Side-chain changes in an antibody Fv modelled against a PadR family regulator

The starting design was an antibody Fv modelled on a largely helical face of a PadR family transcriptional regulator from Terriglobia. All structures and binding changes described here came from computational prediction, and none was measured experimentally.

Target sequence: MSKQGPAGPRGSLFQGTLDLLVLRILTSGPQHGYAISRRLGELSGEWLQIDEGSLYPCLYRMEERGWVRSETALSENKRKARYYSLTGTGKRHLQLELDNWLQFRNVVENVIEKA

Starting design: VH: EVQLVQSGAEVKKPGASVKVSCKASGYTFIFSYTYWVRQAPGQGLEWIGEIFPLDGDANFNEKFKSRATLTVDTSTSTAYLELSSLRSEDTAVYYCARPSDEDYWGQGTLVTVSS VL: DIQMTQSPSSLSASVGDRVTITCKASQNIKIGLAWFQQKPGKAPKGLIRSDYERLSGVPSRFSGSGSGTDFTLTISSLQPEDFATYYCQQGFSYPYTFGQGTKVEIK

The predicted pose of the binder on its target:
């Protein structure tokens, strides 16, 4: 399976973009780590291929900051998995990240289009 | 500037329904949570629920879940709270809010339920 | 539901005083607490996010601390515009419950 474009958050993603994407995916309900990774791949047409080495440190940091919480539950395959849920604190942070992204996007587009 | 402008005061009889509107301006409505909070006269604050307009997902305080509906109209950037089967203890000021690092609240809508 | 208990329910203080308000959660909410200010006849106003960042425009005399079940809002030097009711709110799990409020009055 070949990678397309920038692969993972190895300096090819805008700083903080992974946080935004993960938090946004969790708005639709609890997800285990593999499901988050798969959903990122699906939504990006497989352009994003976020590996465990990038995703789980992100989730750990988010849990320490109270943006997500986790619990162990049975998956659809009857195996134990760690599920992550977005907290109200995390939703407030997601809002901050969305506001910053929209402002950043507009600034970049204006400079490119009007310079 | 961010503004949340709510509909006017309502007087209702027990058993009726009320629909409070919250018109947003000055921000990207579809990418922002809208929270609903109420405050009975002389009392504290009570979280009712929230909605994310982009996908229409709503979450509720279980206390209200059977009687409350949260909707949005993205074409008018307006959020709605509808509360049915009203009781006298539903008498309160109802607020909508946009949580972010510049927390914005509507002016409040007084709903009076009297027999 | 997570119950949030504030102490004291009211206090009297003078301009320049250091004011401390506590909020206790009925279960561990980690750092999932926010603080709000409300003046009579007005909507609440956010002060402190649960990561202890002040919201935009909030003076540096306001600070939050604590984790787990015990949390504190501190006003280091009370100003005339700080006489209001203060609420904590947990953002850890539904429903996002508020404390009952602490009224800060002029002495």
């Amino acid at each position: 399976m070949s990678k397309q474009g920038p692969a993972g958050p190895r300096g090819s993603l805008f700083q903080g973009t992974l946080d935004l994407l993960v938090l946004r995916i969790l708005t639709s309900g609890p997800q285990h780590g593999y499901a988050i990774s798969r959903r990122l791949g699906e939504l990006s047409g497989e352009w994003l291929q976020i590996d465990e080495g990038s995703l789980y440190p992100c989730l750990y940091r988010m849990e320490e900051r109270g943006w997500v919480r986790s619990e162990t539950a049975l998956s659809e395959n009857k195996r134990k998995a760690r599920y992550y849920s977005l907290t109200g604190t995390g939703k407030r942070h997601l809002q901050l990240e969305l506001d910053n992204w929209l402002q950043f996007r507009n600034v970049v587009e204006n400079v490119i289009e009007k310079a | 500037e961010v503004q949340l402008v709510q509909s006017g005061a309502e007087v209702k009889k027990p058993g009726a329904s009320v629909k409070v509107s919250c018109k947003a301006s000055g921000y990207t409505f579809i990418f922002s949570y809208t929270y609903w909070v109420r405050q009975a006269p002389g009392q504290g604050l009570e979280w009712i629920g929230e909605i994310f307009p982009l996908d229409g997902d709503a979450n509720f305080n279980e206390k209200f879940k059977s009687r409350a509906t949260l909707t949005v109209d993205t074409s008018t950037s307006t959020a709605y709270l509808e509360l049915s089967s009203l009781r006298s203890e539903d008498t309160a000021v109802y607020y909508c809010a946009r949580p972010s690092d510049e927390d914005y609240w509507g002016q409040g809508t007084l709903v009076t339920v009297s027999s | 539901d997570i119950q949030m208990t504030q102490s004291p329910s009211s206090l009297s203080a003078s301009v320049g005083d250091r004011v401390t308000i506590t909020c206790k959660a009925s279960q561990n909410i980690k750092i999932g607490l926010a603080w709000f200010q409300q003046k009579p006849g007005k909507a609440p106003k956010g002060l402190i996010r649960s990561d202890y960042e002040r919201l935009s425009g909030v003076p540096s005399r306001f600070s939050g601390s604590g984790s787990g079940t015990d949390f504190t809002l501190t006003i280091s030097s009370l100003q005339p515009e700080d006489f209001a009711t203060y609420y904590c709110q947990q953002g850890f799990s539904y429903p996002y419950t508020f404390g009952q409020g602490t009224k800060v009055e002029i002495k």

Binder residues are marked HC (heavy chain) or LC (light chain) and numbered sequentially along each chain. The Fv lay across the target helix running from G88 to L102. At its beginning, LC G91 formed backbone hydrogen bonds with target G88 and T89. Further along, HC E50, HC Y33, LC Y94 and LC Y96 surrounded target K91, while CDR-H1 hydrogen-bonded to target Q95. On the flanks, HC F52 and HC D55 met target R24, and LC F92 met target R69. Each trial was compared with the reference, meaning the best design up to that point.

Trial 1 made HC N59Q in CDR-H2, which was predicted to be neutral. Asparagine and the longer glutamine both only grazed target K91, so the extra reach found no new partner. Hydrogen bonds from HC S32 to target Q95 and from LC Y96 to target K91 disappeared without evident cost. The starting design remained the reference.

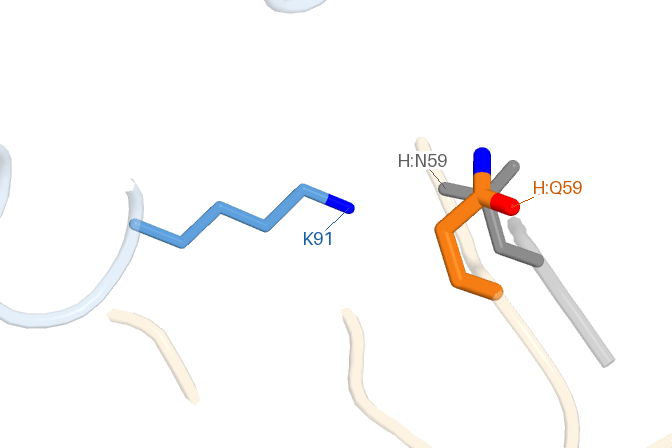
HC N59Q beside target K91, with the old side chain in gray, the new one in orange and the target in blue. Here and below, any dashes link polar atoms that lie close in one sampled model; the description keeps to bonds found in a majority of the models.

Trial 2 combined HC S32Q in CDR-H1 with LC I31E in CDR-L1, and predicted binding was essentially unchanged. Serine had hydrogen-bonded to target Q95, whereas glutamine reached both Q95 and D99 of the target. Glutamate gave up the isoleucine's packing against target R65, and HC R98 lost its salt bridge to target D99. Gains and losses may have cancelled, and neither change was kept.

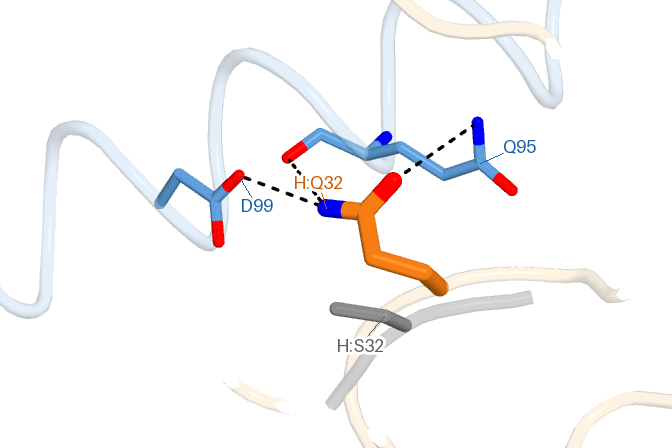
HC S32Q with target Q95 and D99.

Trial 3 tested LC I31Y, which was also predicted to be neutral. Where isoleucine had rested against target R65, tyrosine merely brushed target E64 and R65. Together with trial 2, this suggested that the position contributed little, and isoleucine stayed.

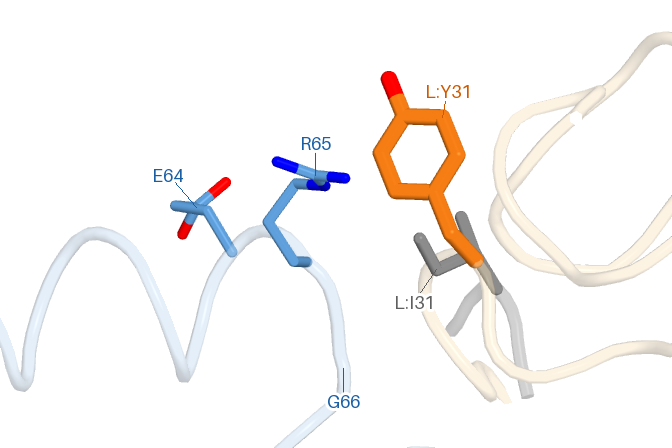
LC I31Y near target E64, R65 and G66.

Trial 4 introduced HC Y33R in CDR-H1, which made the Fv far less likely to bind, by the model. Tyrosine had lain against target K91 and hydrogen-bonded through its backbone to target Q95. The variant could not be placed reliably, so its contacts were unknown. Replacing an aromatic surface with a positive charge beside a lysine was a plausible cause.

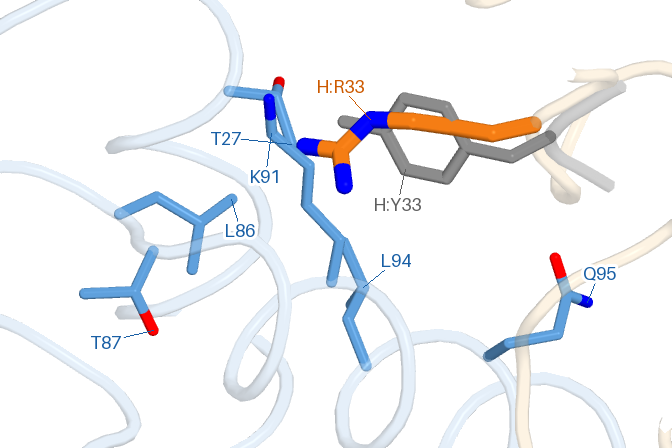
HC Y33R laid onto the earlier design's pose, near target K91, L94 and Q95.

In trial 5, LC S50R in CDR-L2 was expected to reduce affinity. Serine had fitted against target T89 and hydrogen-bonded to it. With arginine, the Fv adopted a different pose in which the new side chain lay near target R92. Its bulk and the repulsion between like charges may both have counted against it, and it was discarded.

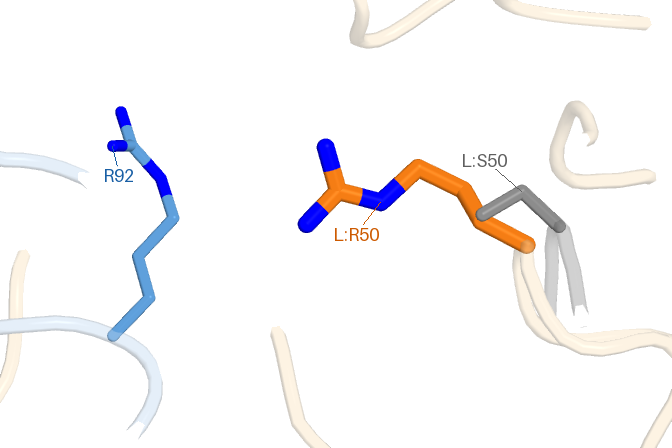
LC S50R near target R92, with the old binder laid onto the new pose.

Trial 6 made HC S100Y in CDR-H3, and the variant was predicted to bind more tightly. Serine had made only glancing contact with target R92, Q95 and D99, but tyrosine settled against target G88, K91, R92 and Q95. The ring probably filled underused space, since glycine leaves a helix surface open and long polar side chains offer nonpolar stems to lean on. Although CDR-H1 lost hydrogen bonds to target Q95, HC L54 gained contact with target R24. This design became the reference.

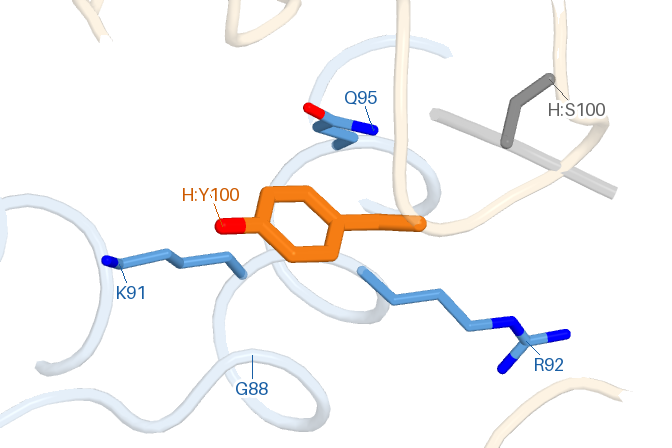
HC S100Y against target G88, K91, R92 and Q95, with the old binder laid onto the new pose.

Trial 7 tested LC Y94R in CDR-L3, which was predicted to be strongly deleterious. The tyrosine had hydrogen-bonded to target K91, and the variant yielded no dependable model of the complex. Arginine cannot accept a hydrogen bond from lysine through its side chain and would repel it, so this site seemed, like HC 33, a poor place for positive charge.

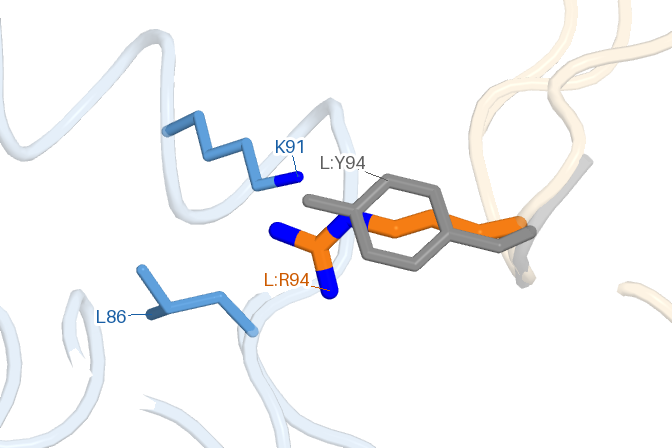
LC Y94R laid onto the earlier design's pose, near target L86 and K91.

In trial 8, LC G91Y in CDR-L3 was expected to reduce affinity sharply. Glycine had shared a backbone hydrogen bond with target G88, but with tyrosine no trustworthy binding arrangement emerged. Where two main chains approach so closely, there was probably no room for a ring.

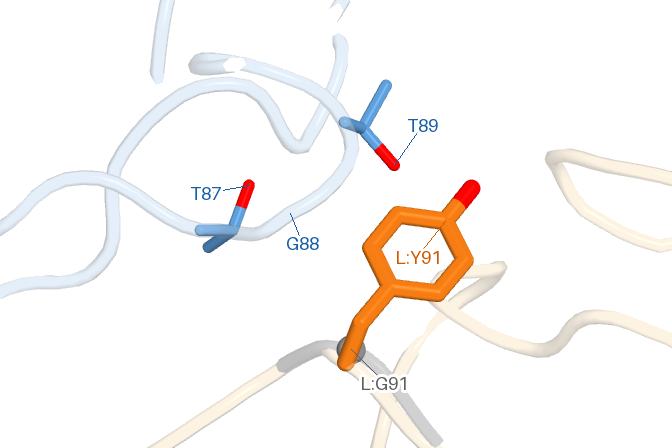
LC G91Y laid onto the earlier design's pose, near target T87, G88 and T89.

Trial 9 made HC L54Q in CDR-H2, and this variant was predicted to bind more weakly. Leucine's packing against target R24 gave way to a hydrogen bond with the same residue. Elsewhere, HC D101 came near the like-charged target D99, and LC F92 lost its backbone bond to target R69. An exposed hydrogen bond competes with water and may have been worth less than the nonpolar contact, so leucine was retained.

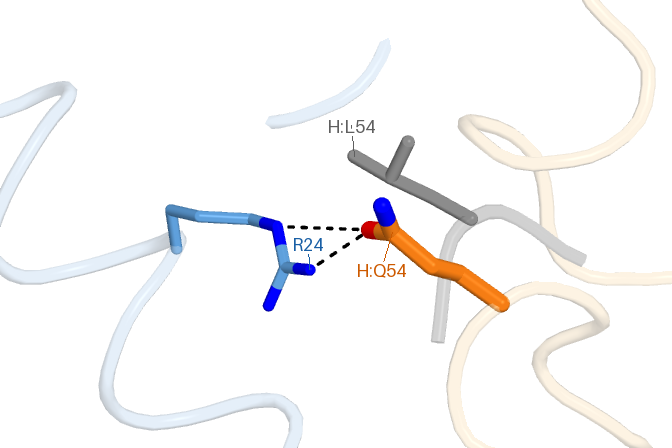
HC L54Q with target R24.

Trial 10 introduced LC G91D, which was predicted to be beneficial. Aspartate preserved the backbone bond to target G88, added packing against that residue and hydrogen-bonded to the backbone of target T89. These residues begin a helix, where free backbone NH groups commonly favor a short, negatively charged side chain. Aspartate may therefore have suited a space too tight for tyrosine, and it was carried forward in the new reference.

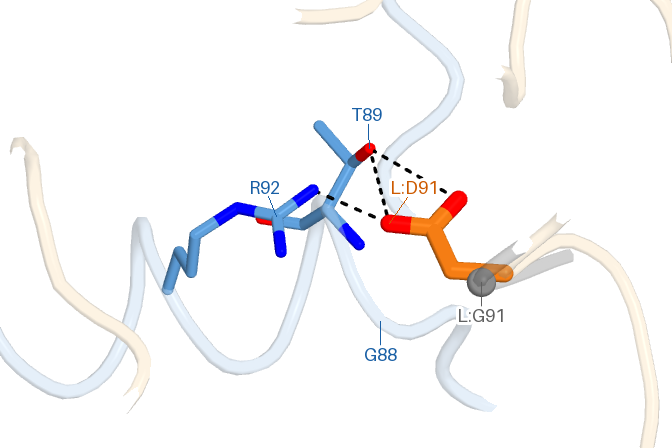
LC G91D with target G88, T89 and R92.

In trial 11, LC F92Y in CDR-L3 left predicted affinity about the same. Both aromatic residues lay against target R69 and bonded to it through the backbone. Tyrosine also touched target T87, but its hydroxyl apparently added little, and phenylalanine stayed.

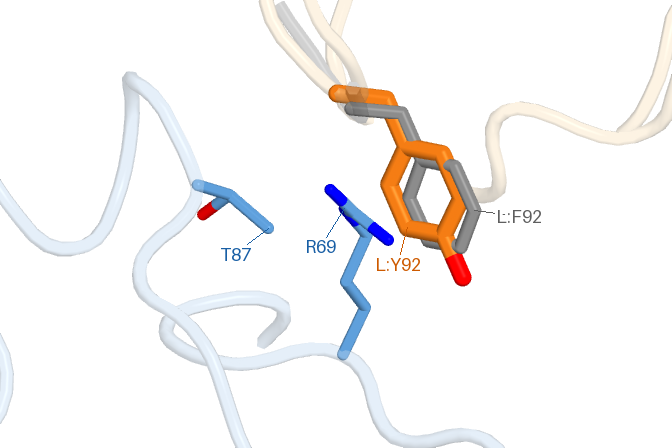
LC F92Y with target R69 and T87.

Trial 12 tested LC D91T, which left the Fv much less likely to bind, by the model. The aspartate's contacts with target G88 and T89 vanished, the pose changed, and threonine found no lasting partner. Being small and polar was evidently insufficient. Threonine lacks the charge and branches close to the backbone, which may have crowded a site that admitted glycine and aspartate.

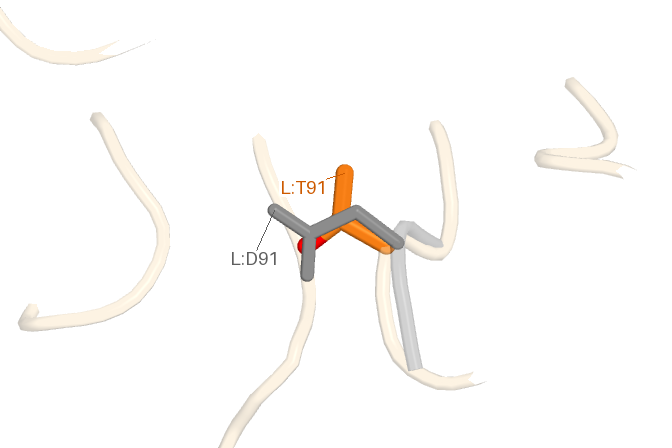
LC D91T, with the old binder laid onto the new pose and no target residue close enough to draw.

In trial 13, HC F52N in CDR-H2 was predicted to be deleterious. Phenylalanine had covered target R24 and T27, whereas asparagine scarcely reached T27. The salt bridge from HC D55 to target R24 was also lost. The ring may have both buried surface and held the arginine in place for its partner, and it remained in the reference.

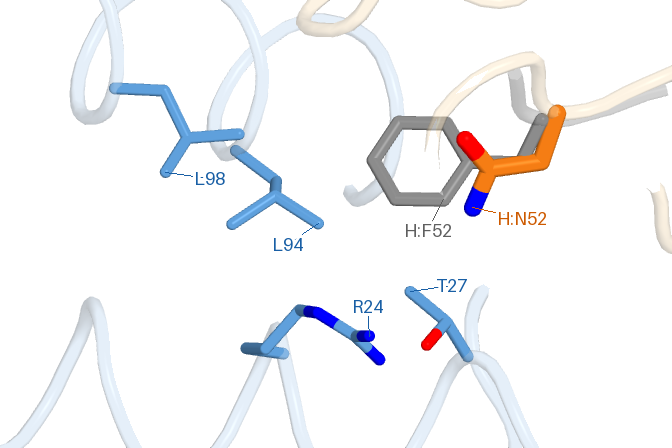
HC F52N near target R24, T27, L94 and L98.

Trial 14 made LC S93L in CDR-L3, with no appreciable effect on predicted binding. Serine and leucine each rested against target R69. The larger side chain reached no further target residue and was not adopted.

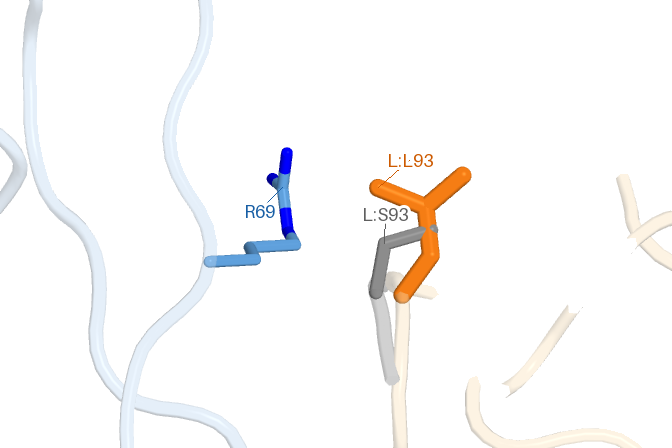
LC S93L with target R69.

Trial 15 paired HC D57I in CDR-H2 with LC S50V in CDR-L2, and together they were expected to enhance affinity. Aspartate had only skimmed target T27 and S28, while isoleucine sat against S28. Valine gave up the serine's hydrogen bond to target T89 and made no persistent contact, but neighboring LC D51 took over that bond. HC D101 also gained a hydrogen bond to target Q95. Better packing and rearranged polar contacts could each have helped, so neither change could be credited alone. Both entered the new reference.

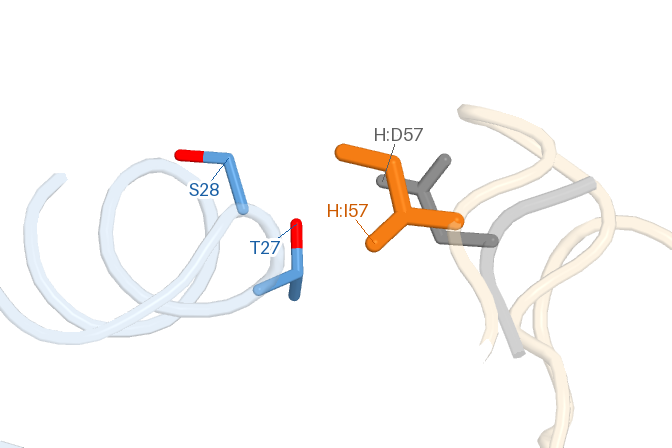
HC D57I near target T27 and S28.

In trial 16, LC Y52P in CDR-L2 was predicted to be neutral. Proline abandoned the tyrosine's contact with target R92, and LC D51 lost its hydrogen bond to target T89. A new backbone bond from HC Y100 to target R92 may have compensated. The reference was unchanged.

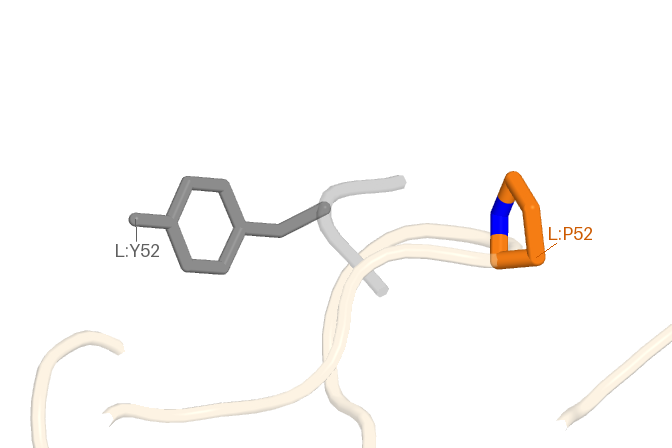
LC Y52P, with the old binder laid onto the new pose and no target residue close enough to draw.

Trial 17 combined HC Y33N with HC P99R in CDR-H3, and the variant was predicted to bind far more weakly. Both original residues had made backbone hydrogen bonds to target Q95, and tyrosine had also flanked target K91. Asparagine hardly reached either, while arginine lay near the like-charged target R92. HC Y100 moved off target G88, K91 and R92 toward target L96 and D99. The center of the interface seemed disrupted, though the effects of the two discarded changes could not be separated.

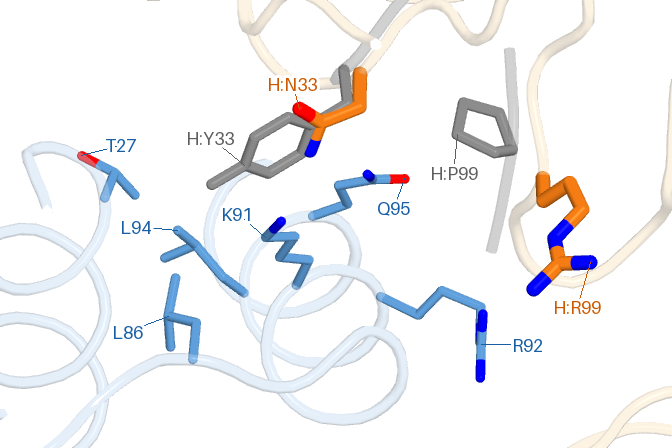
HC Y33N and HC P99R near target K91, R92 and Q95.

Trial 18 made LC D91G, a return to the starting residue that was predicted to be strongly deleterious. Glycine kept the backbone bond to target G88 but lost the side-chain packing there. HC D101 also lost its contacts with target Q95 and L96, and LC D51 its hydrogen bond to target T89. New contacts, including one between HC T28 and target D99, did not make up the difference. Aspartate thus appeared to steady the wider interface, and it was retained.

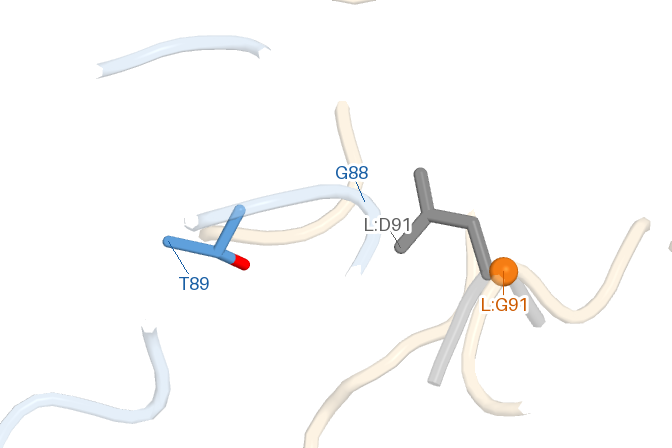
LC D91G with target G88 and T89.

The best design overall was the one from trial 15, carrying HC D57I, HC S100Y, LC S50V and LC G91D. Its interface was modelled with confidence, and it was predicted to bind far more tightly than the starting design.

Final design: VH: EVQLVQSGAEVKKPGASVKVSCKASGYTFIFSYTYWVRQAPGQGLEWIGEIFPLDGIANFNEKFKSRATLTVDTSTSTAYLELSSLRSEDTAVYYCARPYDEDYWGQGTLVTVSS VL: DIQMTQSPSSLSASVGDRVTITCKASQNIKIGLAWFQQKPGKAPKGLIRVDYERLSGVPSRFSGSGSGTDFTLTISSLQPEDFATYYCQQDFSYPYTFGQGTKVEIK

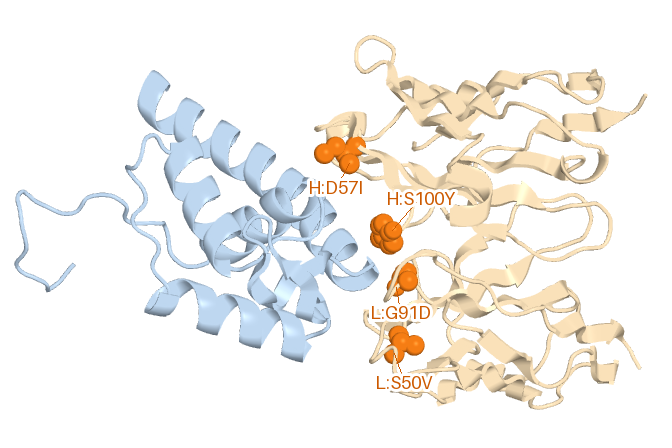
The final complex, with the target in pale blue, the binder in pale orange and side chains that differ from the start as orange spheres.

For this target, the predictions favored a close fit along the helix from G88 to Q95. They favored aspartate at LC 91, against the start of that helix, and tyrosine at HC 100, across target G88, K91, R92 and Q95. Target K91 was best surrounded by aromatic and hydrogen-bond-accepting side chains, supplied by HC Y33, HC E50, LC Y94 and LC Y96. Around target R24 and T27, the preference was for nonpolar cover from HC F52 and HC L54, alongside the salt bridge from HC D55. Isoleucine at HC 57 and valine at LC 50 were supported only as a pair.

The predictions argued against introducing arginine near target K91 or R92, placing a bulky or β-branched residue at LC 91 or reverting it to glycine, and exchanging the nonpolar contacts at target R24 for polar amides. HC 59 and LC 31, 52, 92 and 93 tolerated the changes tried but offered no predicted gain.